# Mutating a minibinder against a bacterial NlpC/P60 domain-containing protein

The target is a bacterial NlpC/P60 domain-containing protein.

Target sequence: MNRFKRYIAMAALASFISAGSAMTSMASTKVTKNTAAWVEEAKKQEEEAKAAEEAKAAEEAAAAAAAEAAAAQKASVRQQVVDYALSFVGGRYVWGGTDPHSGADCSGFTRYILSHAGGVSISRSSAEQAGEGRTVTADSMQPGDLLFYSKGGGVNHVAMYIGNGQVVHASSSKTGIIVSAWNYRTPVRIASYLN

Starting minibinder: MSIYEELDEAVDAYFENPSPEAVAAVIAVAERILAETEEEFEEEEDEDTENLIANLRGPIAHLKAGKPSNSVWDYLINLPLDHEEQ

Predicted starting complex, target first:
């Protein structure tokens, strides 16, 4: 298929008519028939090219709609993760605990929530969890992302971002599972584990 | 100064200058918290007090064994921070 024919039909019509004064006088009937056939072929090619442009635009629109639907699904999963985490607020901190129904520590809580609501398995300790995610910044963190804290000697605490500048975490045996400001301590790493 | 502020200071001193003496100071404060909490439990048996007792014993034992992991320090760092508001 010749992408060239659309352009040539417009220029060729003008060129054949203008440049073909002498040619028309010598073989005008045959040249005129060949020019008319070229014009019809060029119109056909132009219609095909418009159809191809429309098909490409429709394909791009479908891809954009699919991307929007995928983004909405990702936001829904993150909301489910956060809602599940928040359902445990008021629950107990248990040192070494892995299940917030009976009590969890900071990394046992995040591991439990991500596996049960997020479909993602992460390591047991906060230090290991910190090494597994994709780095994000405070400006780009989303609900369900994890914030890691340290006093020295490496990462020693983890909390889950819930939006609006807040985290949920199993904080200590005094307070249990609570909501705090994301920066109640300065995080040393923020990472994402969800899409 | 509260006993939780004493714990926070002992933990800070350890991270500034690790030594057997600094670990012993952390243990000493944590054991005092445990003993006071056990007295509270004897006076009124509630689940929150019982939970605090249970949570203190593991970290103290690990410090005494010379095996403090990040989970021991996680607990001992956050415990006094949560009590600062009281």
């Amino acid at each position: 298929m010749n992408r060239f024919k659309r352009y040539i039909a417009m220029a060729a019509l003008a060129s054949f008519i203008s440049a073909g004064s002498a040619m028309t006088s010598m073989a005008s009937t045959k040249v005129t028939k060949n020019t008319a056939a070229w014009v019809e072929e060029a119109k056909k090619q132009e219609e095909e090219a418009k159809a191809a442009e429309e098909a490409k635009a429709a394909e791009e629109a479908a891809a954009a709609a699919a991307a929007e639907a995928a983004a909405a699904q990702k936001a829904s999963v993150r909301q489910q993760v956060v809602d599940y985490a928040l359902s445990f607020v008021g629950g107990r901190y248990v040192w070494g605990g892995t299940d917030p129904h009976s009590g969890a520590d900071c990394s046992g809580f995040t591991r439990y929530i991500l596996s049960h609501a997020g479909g993602v398995s992460i390591s047991r300790s906060s230090a290991e969890q910190a090494g597994e995610g994709r780095t994000v910044t405070a400006d780009s963190m989303q609900p369900g992302d994890l914030l890691f804290y340290s006093k020295g000697g490496g990462v020693n605490h983890v909390a889950m971002y819930i939006g609006n500048g807040q985290v949920v975490h199993a904080s200590s045996s005094k307070t249990g599972i609570i909501v705090s400001a994301w920066n109640y301590r300065t995080p040393v790493r923020i990472a994402s584990y969800l899409n | 100064m509260s006993i939780y502020e004493e714990l926070d200071e002992a933990v800070d001193a350890y991270f500034e200058n690790p030594s057997p003496e600094a670990v012993a100071a952390v243990i000493a404060v944590a054991e005092r918290i445990l003993a006071e909490t056990e007295e509270e439990f004897e006076e009124e048996e509630d689940e929150d007090t019982e939970n605090l007792i249970a949570n203190l014993r593991g970290p103290i034992a690990h410090l005494k064994a010379g095996k403090p992991s990040n989970s021991v320090w996680d607990y001992l760092i956050n415990l006094p921070l949560d009590h600062e508001e009281q």

All structures and changes in binding described here are computational predictions, not measurements.

## 1. Candidate F15Y, N51V, N70Y

The binder's Phe15, in helix 1, rests against the target's Lys151 and Gly152. Its Asn51 (helix 3) touches target Arg92 and hydrogen-bonds to the Tyr93 backbone, while its Asn70 (helix 4) bonds to the Val155 backbone.

Together the mutations are predicted to weaken binding greatly, and the starting design remains the incumbent. No reliable complex emerges. Losing the amides that bond to the target's backbone is a plausible cause, though no mutation is isolated.

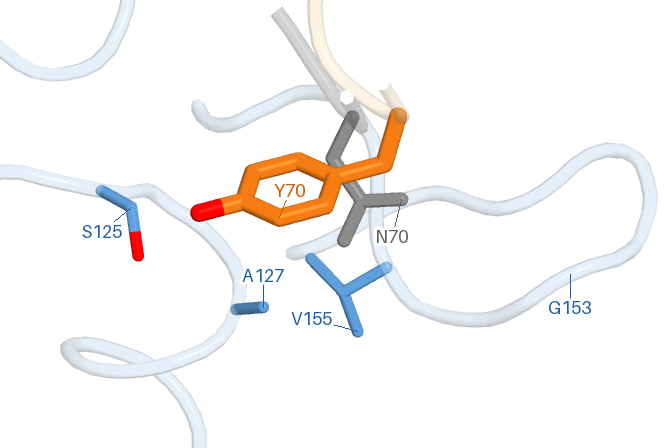
N70Y is overlaid on the incumbent's pose near target Ser125, Ala127, Gly153 and Val155, with the old side chain gray, the new one orange and target residues blue. Only one of the repeated predictions is pictured each time, with dashes for its possible hydrogen bonds; the discussion ignores those that don't recur across predictions.

## 2. Candidate D8M, Y75W, Q86Y

Binder Asp8 forms a salt bridge with target Lys151, and the terminal Gln86 grazes target Lys174. In binder helix 4, Tyr75 lies against the target's Tyr93, Trp95 and Ser173, hydrogen-bonding to the serine.

This candidate underperforms badly in silico, and its placement is uncertain. Methionine cannot form the salt bridge, and tryptophan may fit poorly in the tyrosine's space, but their contributions cannot be separated.

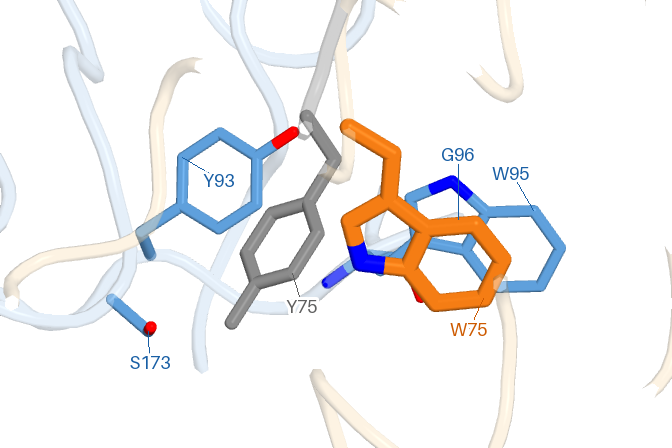
Y75W is overlaid on the incumbent's pose beside target Tyr93, Trp95 and Ser173.

## 3. Candidate I77D

Ile77, in binder helix 4, leans on the target's Lys151.

Aspartate comes out far behind in the prediction, with no dependable binding mode. Although it could in principle pair with lysine, the position probably needs a nonpolar surface against the hydrocarbon part of that side chain.

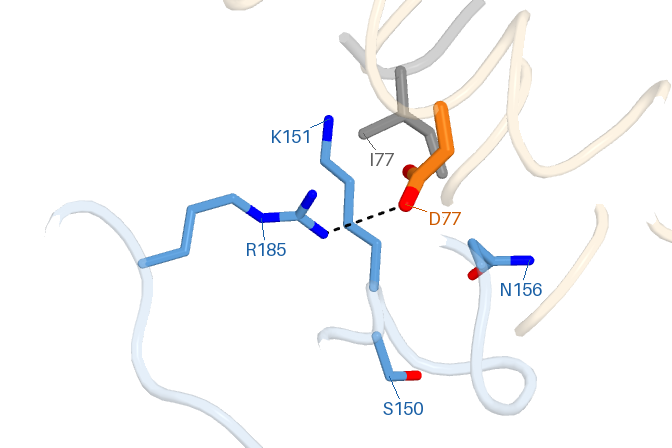
I77D is shown with target Lys151, Asn156 and Arg185.

## 4. Candidate D12P, P59K

Asp12 of binder helix 1 makes a salt bridge to target Lys151, and Pro59 of helix 3 sits against target Trp95.

The pair is predicted to weaken binding sharply, leaving the complex unresolved. Proline removes a charge and may disrupt helix 1, while lysine replaces a compact ring with a flexible, charged chain. Either could be responsible.

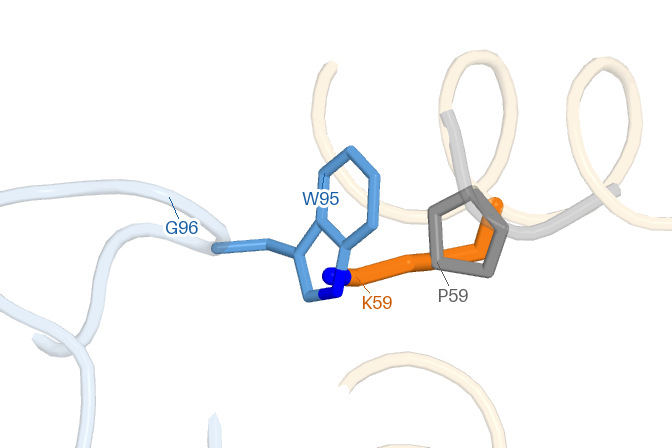
P59K is overlaid on the incumbent's pose next to target Trp95 and Gly96.

## 5. Candidate N70L, N78E, H83E

Binder Asn70 hydrogen-bonds to the backbone of target Val155. Asn78, also in helix 4, touches and bonds to target His157, and the binder's loop residue His83 contacts target Lys174.

In silico, the combination underperforms by a wide margin and has no trustworthy orientation. Leucine cannot keep the bond to Val155, and the glutamates add negative charge, but this candidate does not show which change matters.

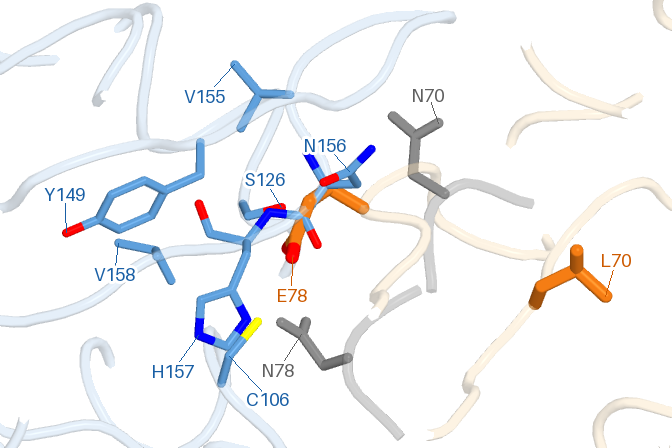
N78E and N70L are overlaid on the incumbent's pose near target Ser126, Val155, Asn156 and His157.

## 6. Candidate H62V, D82Y

His62, in binder helix 3, lies against target Trp95. Asp82, in the loop after helix 4, hydrogen-bonds to the target's Ser171, Ser172 and Thr175.

The prediction puts this candidate far behind, without a settled complex. Valine may be too short to reach the tryptophan, or tyrosine too bulky for the polar cluster.

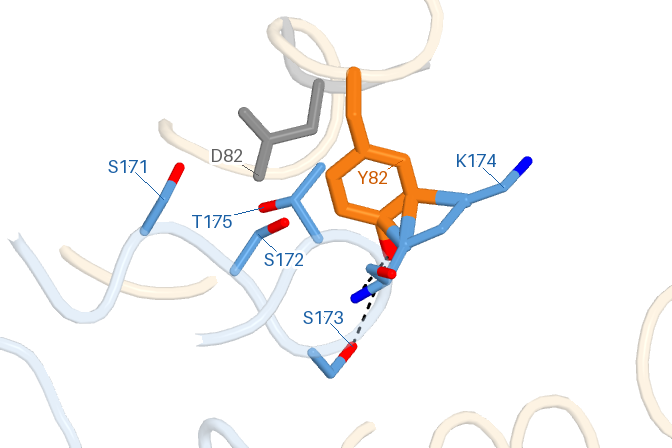
D82Y is shown with the target segment from Ser171 to Thr175.

## 7. Candidate A54S, L81I

Ala54, in binder helix 3, has no consistent contact with the target. The binder's loop residue Leu81 rests on target Arg185.

This candidate outperforms the starting design in silico and becomes the incumbent, so both mutations carry forward. Ser54 still makes no lasting contact, and Ile81 still meets Arg185. The contacts do not explain the gain, and neither mutation can be credited alone.

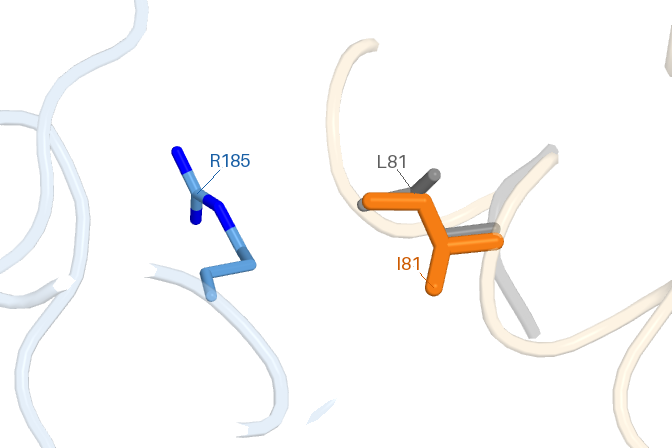
L81I is shown beside target Arg185.

## 8. Candidate N78E

In the incumbent, binder Asn78 touches target His157 and hydrogen-bonds to both His157 and Tyr184.

The mutation is predicted to strengthen binding and joins the incumbent. Glu78 lies against both rings, keeps the bond to Tyr184 though not to His157, and adds a salt bridge to target Arg185. Elsewhere, binder Ser71 gains contact with target Trp95, while binder Asp82 loses its bonds to Ser171 and Ser172.

The longer, charged side chain probably helps by reaching the arginine. Candidate 5 also carried N78E, so its setback likely arose from the accompanying mutations or the different background.

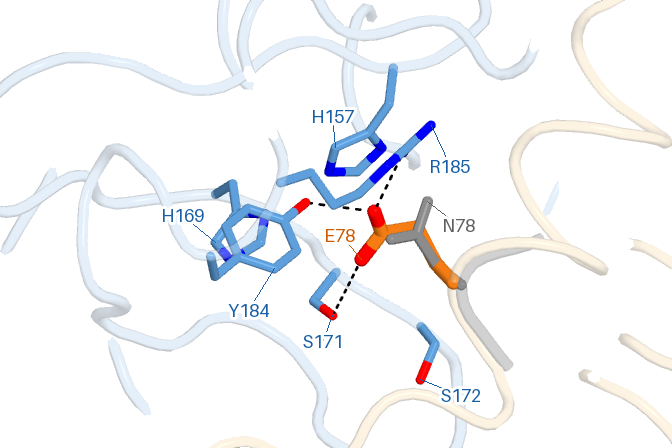
N78E is shown among target His157, Ser171, Tyr184 and Arg185.

## 9. Candidate Y4W, F15K, E78N

In binder helix 1, Tyr4 contacts target Lys174 and Phe15 contacts target Lys151. Binder Glu78 engages the target's His157, Tyr184 and Arg185.

Predicted binding weakens greatly, and the binder cannot be placed reliably. Reverting to asparagine gives up the salt bridge, and the new lysine may repel target Lys151. The tryptophan's effect is not isolated.

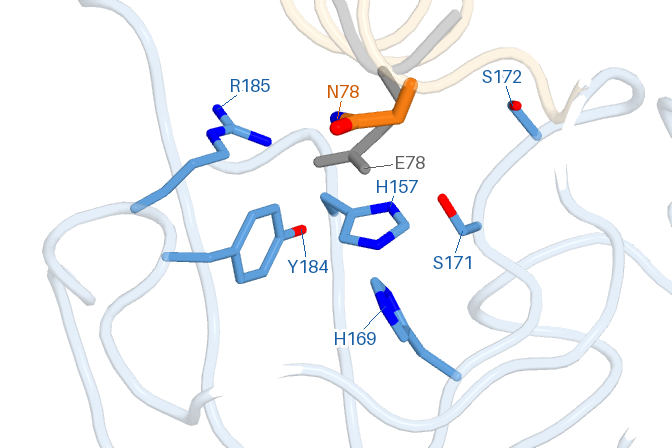
E78N is overlaid on the incumbent's pose near target His157, Tyr184 and Arg185.

## 10. Candidate L79Y

Leu79, in binder helix 4, hydrogen-bonds through its backbone to target Lys174.

Tyrosine underperforms heavily in silico. The binder shifts, the backbone bond disappears, and Tyr79 only brushes target Ser173. The rigid ring may be incompatible with the original approach to this target loop.

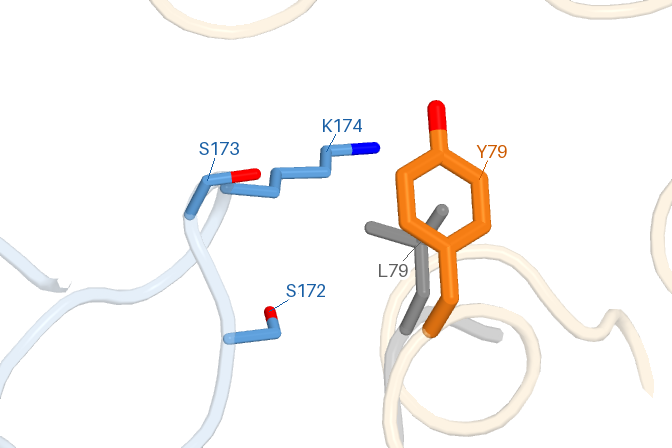
L79Y is shown with target Ser172, Ser173 and Lys174.

## 11. Candidate P59L, E78S, L79Q

Binder Pro59 meets target Trp95, Glu78 bridges to target Arg185 alongside His157 and Tyr184, and the Leu79 backbone bonds to target Lys174.

These mutations come out far behind in the prediction and yield no credible complex. Serine is too short and lacks the charge to replace glutamate, although losing the proline or leucine could matter as much.

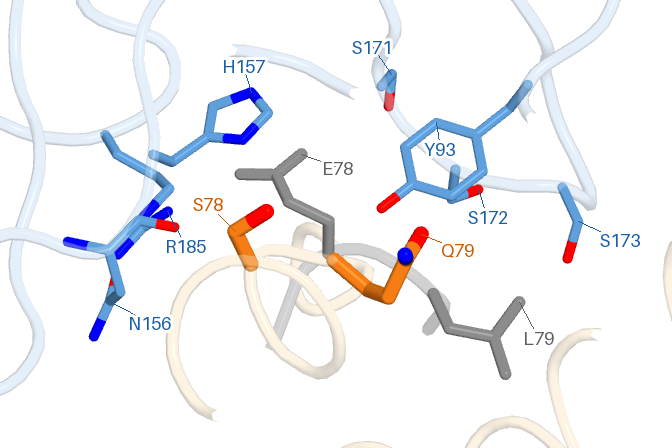
E78S and L79Q are overlaid on the incumbent's pose near target His157, Ser172, Ser173 and Arg185.

## 12. Candidate G58S

Gly58, in binder helix 3, makes only marginal contact with target Trp95.

Serine is predicted to weaken binding greatly. It does press against Trp95, and binder Asn51 gains a hydrogen bond to target Arg92. However, the binder loses the Phe15 contact with Lys151, the Asn70 bond to the Val155 backbone and the Asp74 bond to Tyr93. Even a small side chain here may crowd the tryptophan and strain the wider interface.

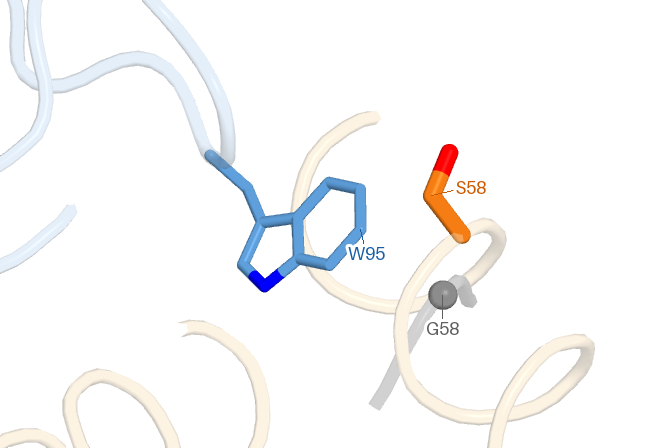
G58S is shown beside target Trp95.

## 13. Candidate P59V

Binder Pro59, next along helix 3, lies against target Trp95.

The valine variant falls far behind in the prediction. Val59 still touches Trp95, and binder Ser71 gains a hydrogen bond to it, but binder Asp74 loses its bond to target Tyr93. Lysine and leucine also fared poorly here, albeit with other mutations, suggesting that proline's ring shape or backbone constraint matters more than hydrophobicity alone.

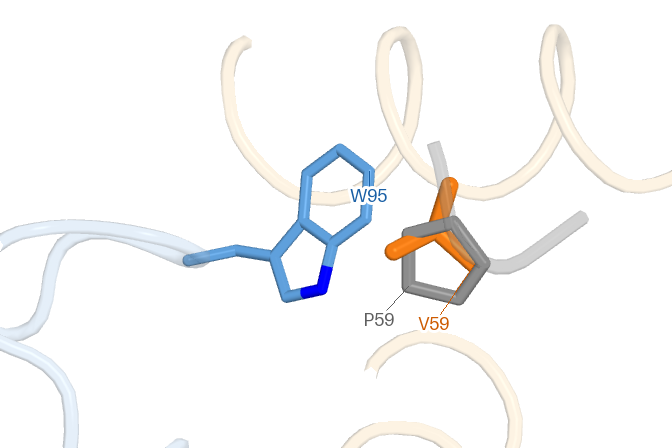
P59V is shown beside target Trp95.

## 14. Candidate I77M

The binder's Ile77 contacts target Lys151 from helix 4.

Methionine underperforms the incumbent severely in silico. It retains Lys151 and also reaches target Asn156, so the contacts do not account for the loss. Taken with I77D, this suggests a preference for isoleucine's compact, branched, nonpolar shape.

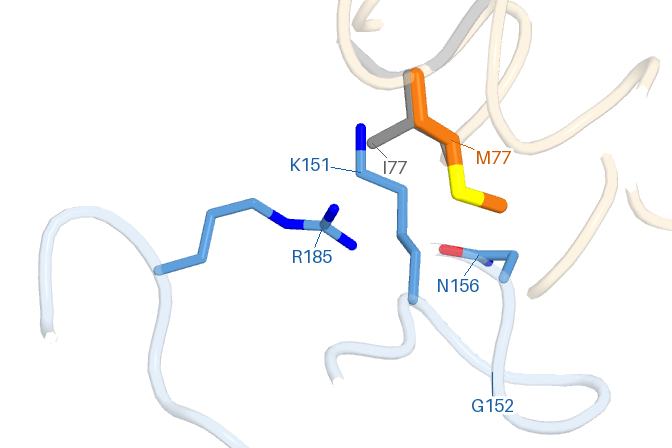
I77M is shown with target Lys151, Gly152, Asn156 and Arg185.

## 15. Candidate N51I, N55R, D74L

Binder Asn51 touches target Arg92 and bonds to the Tyr93 backbone. Binder Asn55 bonds to the backbones of Tyr93 and Trp95 while touching Val94, Trp95 and Ser173. Asp74, in helix 4, hydrogen-bonds to target Tyr93 and His157 and lies against Asn156.

A large weakening of binding is predicted, with no well-defined complex. Isoleucine and leucine cannot make side-chain hydrogen bonds, and arginine is much longer than asparagine, so the polar network is probably disrupted at several points.

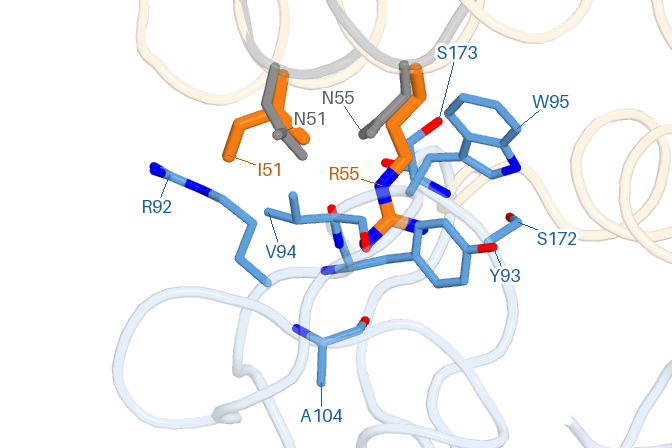
N55R and N51I are overlaid on the incumbent's pose along target Arg92, Tyr93, Val94 and Trp95.

## 16. Candidate D74W

Binder Asp74 bonds to the target's Tyr93 and His157, next to Asn156.

With this mutation alone, the design comes out far behind and its predicted placement becomes unreliable. A bulky indole cannot mimic the carboxylate. Both this result and the earlier candidate containing D74L fit a need for a small hydrogen-bond acceptor.

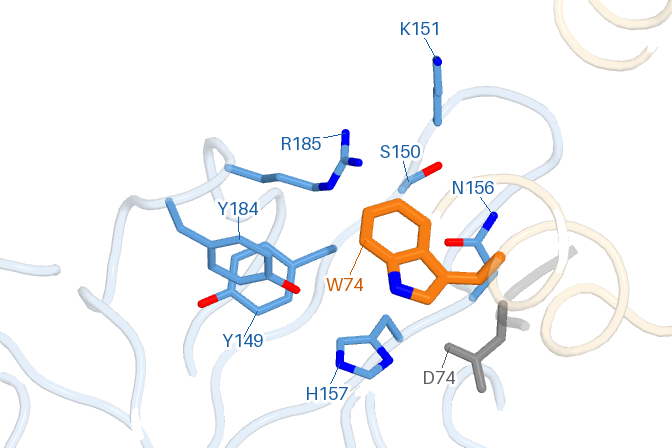
D74W is shown among target Tyr149, Lys151, Asn156 and His157.

## 17. Candidate D8P, L79I

In the incumbent, binder Asp8 only skims target Lys151, and the Leu79 backbone bonds to target Lys174.

The candidate underperforms markedly in silico, without a dependable binding mode. Proline may distort helix 1, and isoleucine's branching close to the backbone may disturb helix 4. Neither explanation is tested separately.

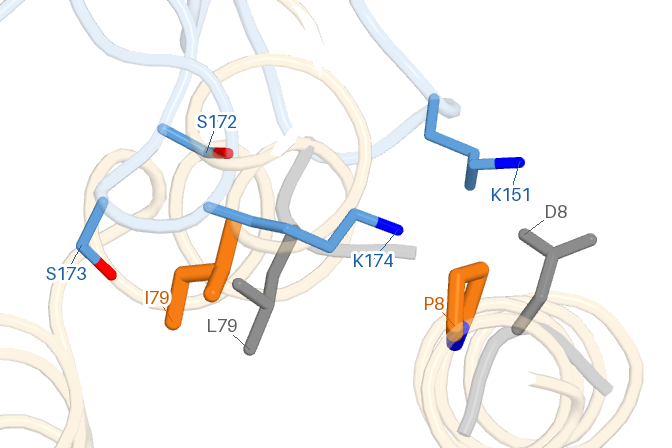
L79I and D8P are overlaid on the incumbent's pose near target Lys151, Ser172, Ser173 and Lys174.

## 18. Candidate L52K, D82E, E85V

Leu52, in binder helix 3, grazes target Ser173. In the binder's terminal loop, Asp82 now only brushes target Lys174, and Glu85 has no consistent partner.

The set is predicted to strengthen binding and becomes the incumbent. Lys52 lightly touches target Thr175, while Glu82 and Val85 make no lasting contact. The gains lie elsewhere: binder Asp74 meets target Cys106, Leu79 settles against Ser172, and the Ile81 backbone bonds to Ser173. The benefit is probably indirect and cannot be assigned to one mutation.

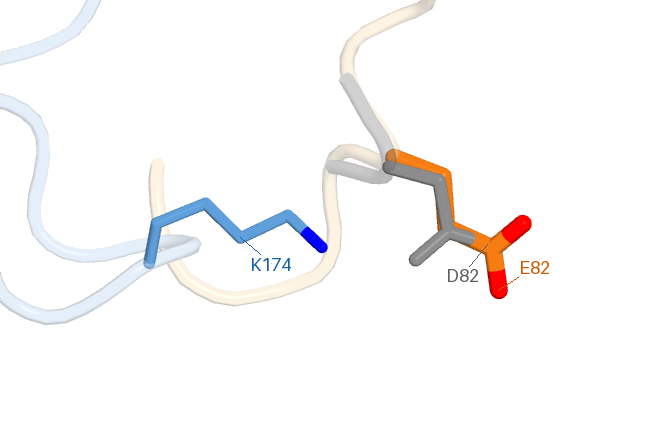
D82E is shown near target Lys174.

## The best design and what the predictions favor

Candidate 18 is the best overall, combining L52K, A54S, N78E, L81I, D82E and E85V. It comes out far ahead of the starting design in the prediction, and its interface is modelled with confidence.

Final sequence: MSIYEELDEAVDAYFENPSPEAVAAVIAVAERILAETEEEFEEEEDEDTENKISNLRGPIAHLKAGKPSNSVWDYLIELPIEHEVQ

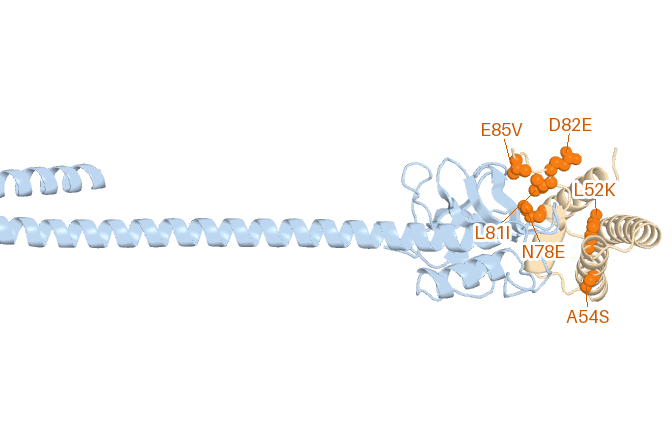
The whole final complex shows the target in pale blue, the binder in pale orange and the side chains that differ from the start as orange spheres.

The predictions favor a close fit around target Trp95, supplied by binder Pro59, His62, Ser71, Val72 and Tyr75, with glycine leaving room at position 58. Short polar side chains hold the surrounding surface: binder Asn51 and Asn55 bond to the backbone of the target's Tyr93–Trp95 loop, Asn70 to Ser126 and the Val155 backbone, and Asp74 to Tyr93 and His157.

The target's basic residues are met by acids, with binder Asp8 and Asp12 at Lys151, Glu47 and Asp48 at Arg92, and Glu78 at Arg185. Of these, only the Glu78 gain is isolated by a single mutation. Nonpolar groups complement the charges, with binder Phe15 and Ile77 against Lys151 and Ile81 against Tyr184 and Arg185. Binder Leu79 lies on target Ser172, and His83 bonds to target Ser171 and Ser180.

Single mutations argue against serine at binder position 58, valine at 59, aromatic bulk at 74 or 79, and aspartate or methionine at 77. Combined mutations suggest, less firmly, avoiding proline within helix 1 and nonpolar replacements for the interface asparagines. Overall, the predictions favor preserving the snug fit and its hydrogen bonds, placing a long acidic side chain toward target Arg185, and exploring changes at the binder's lightly engaged edges.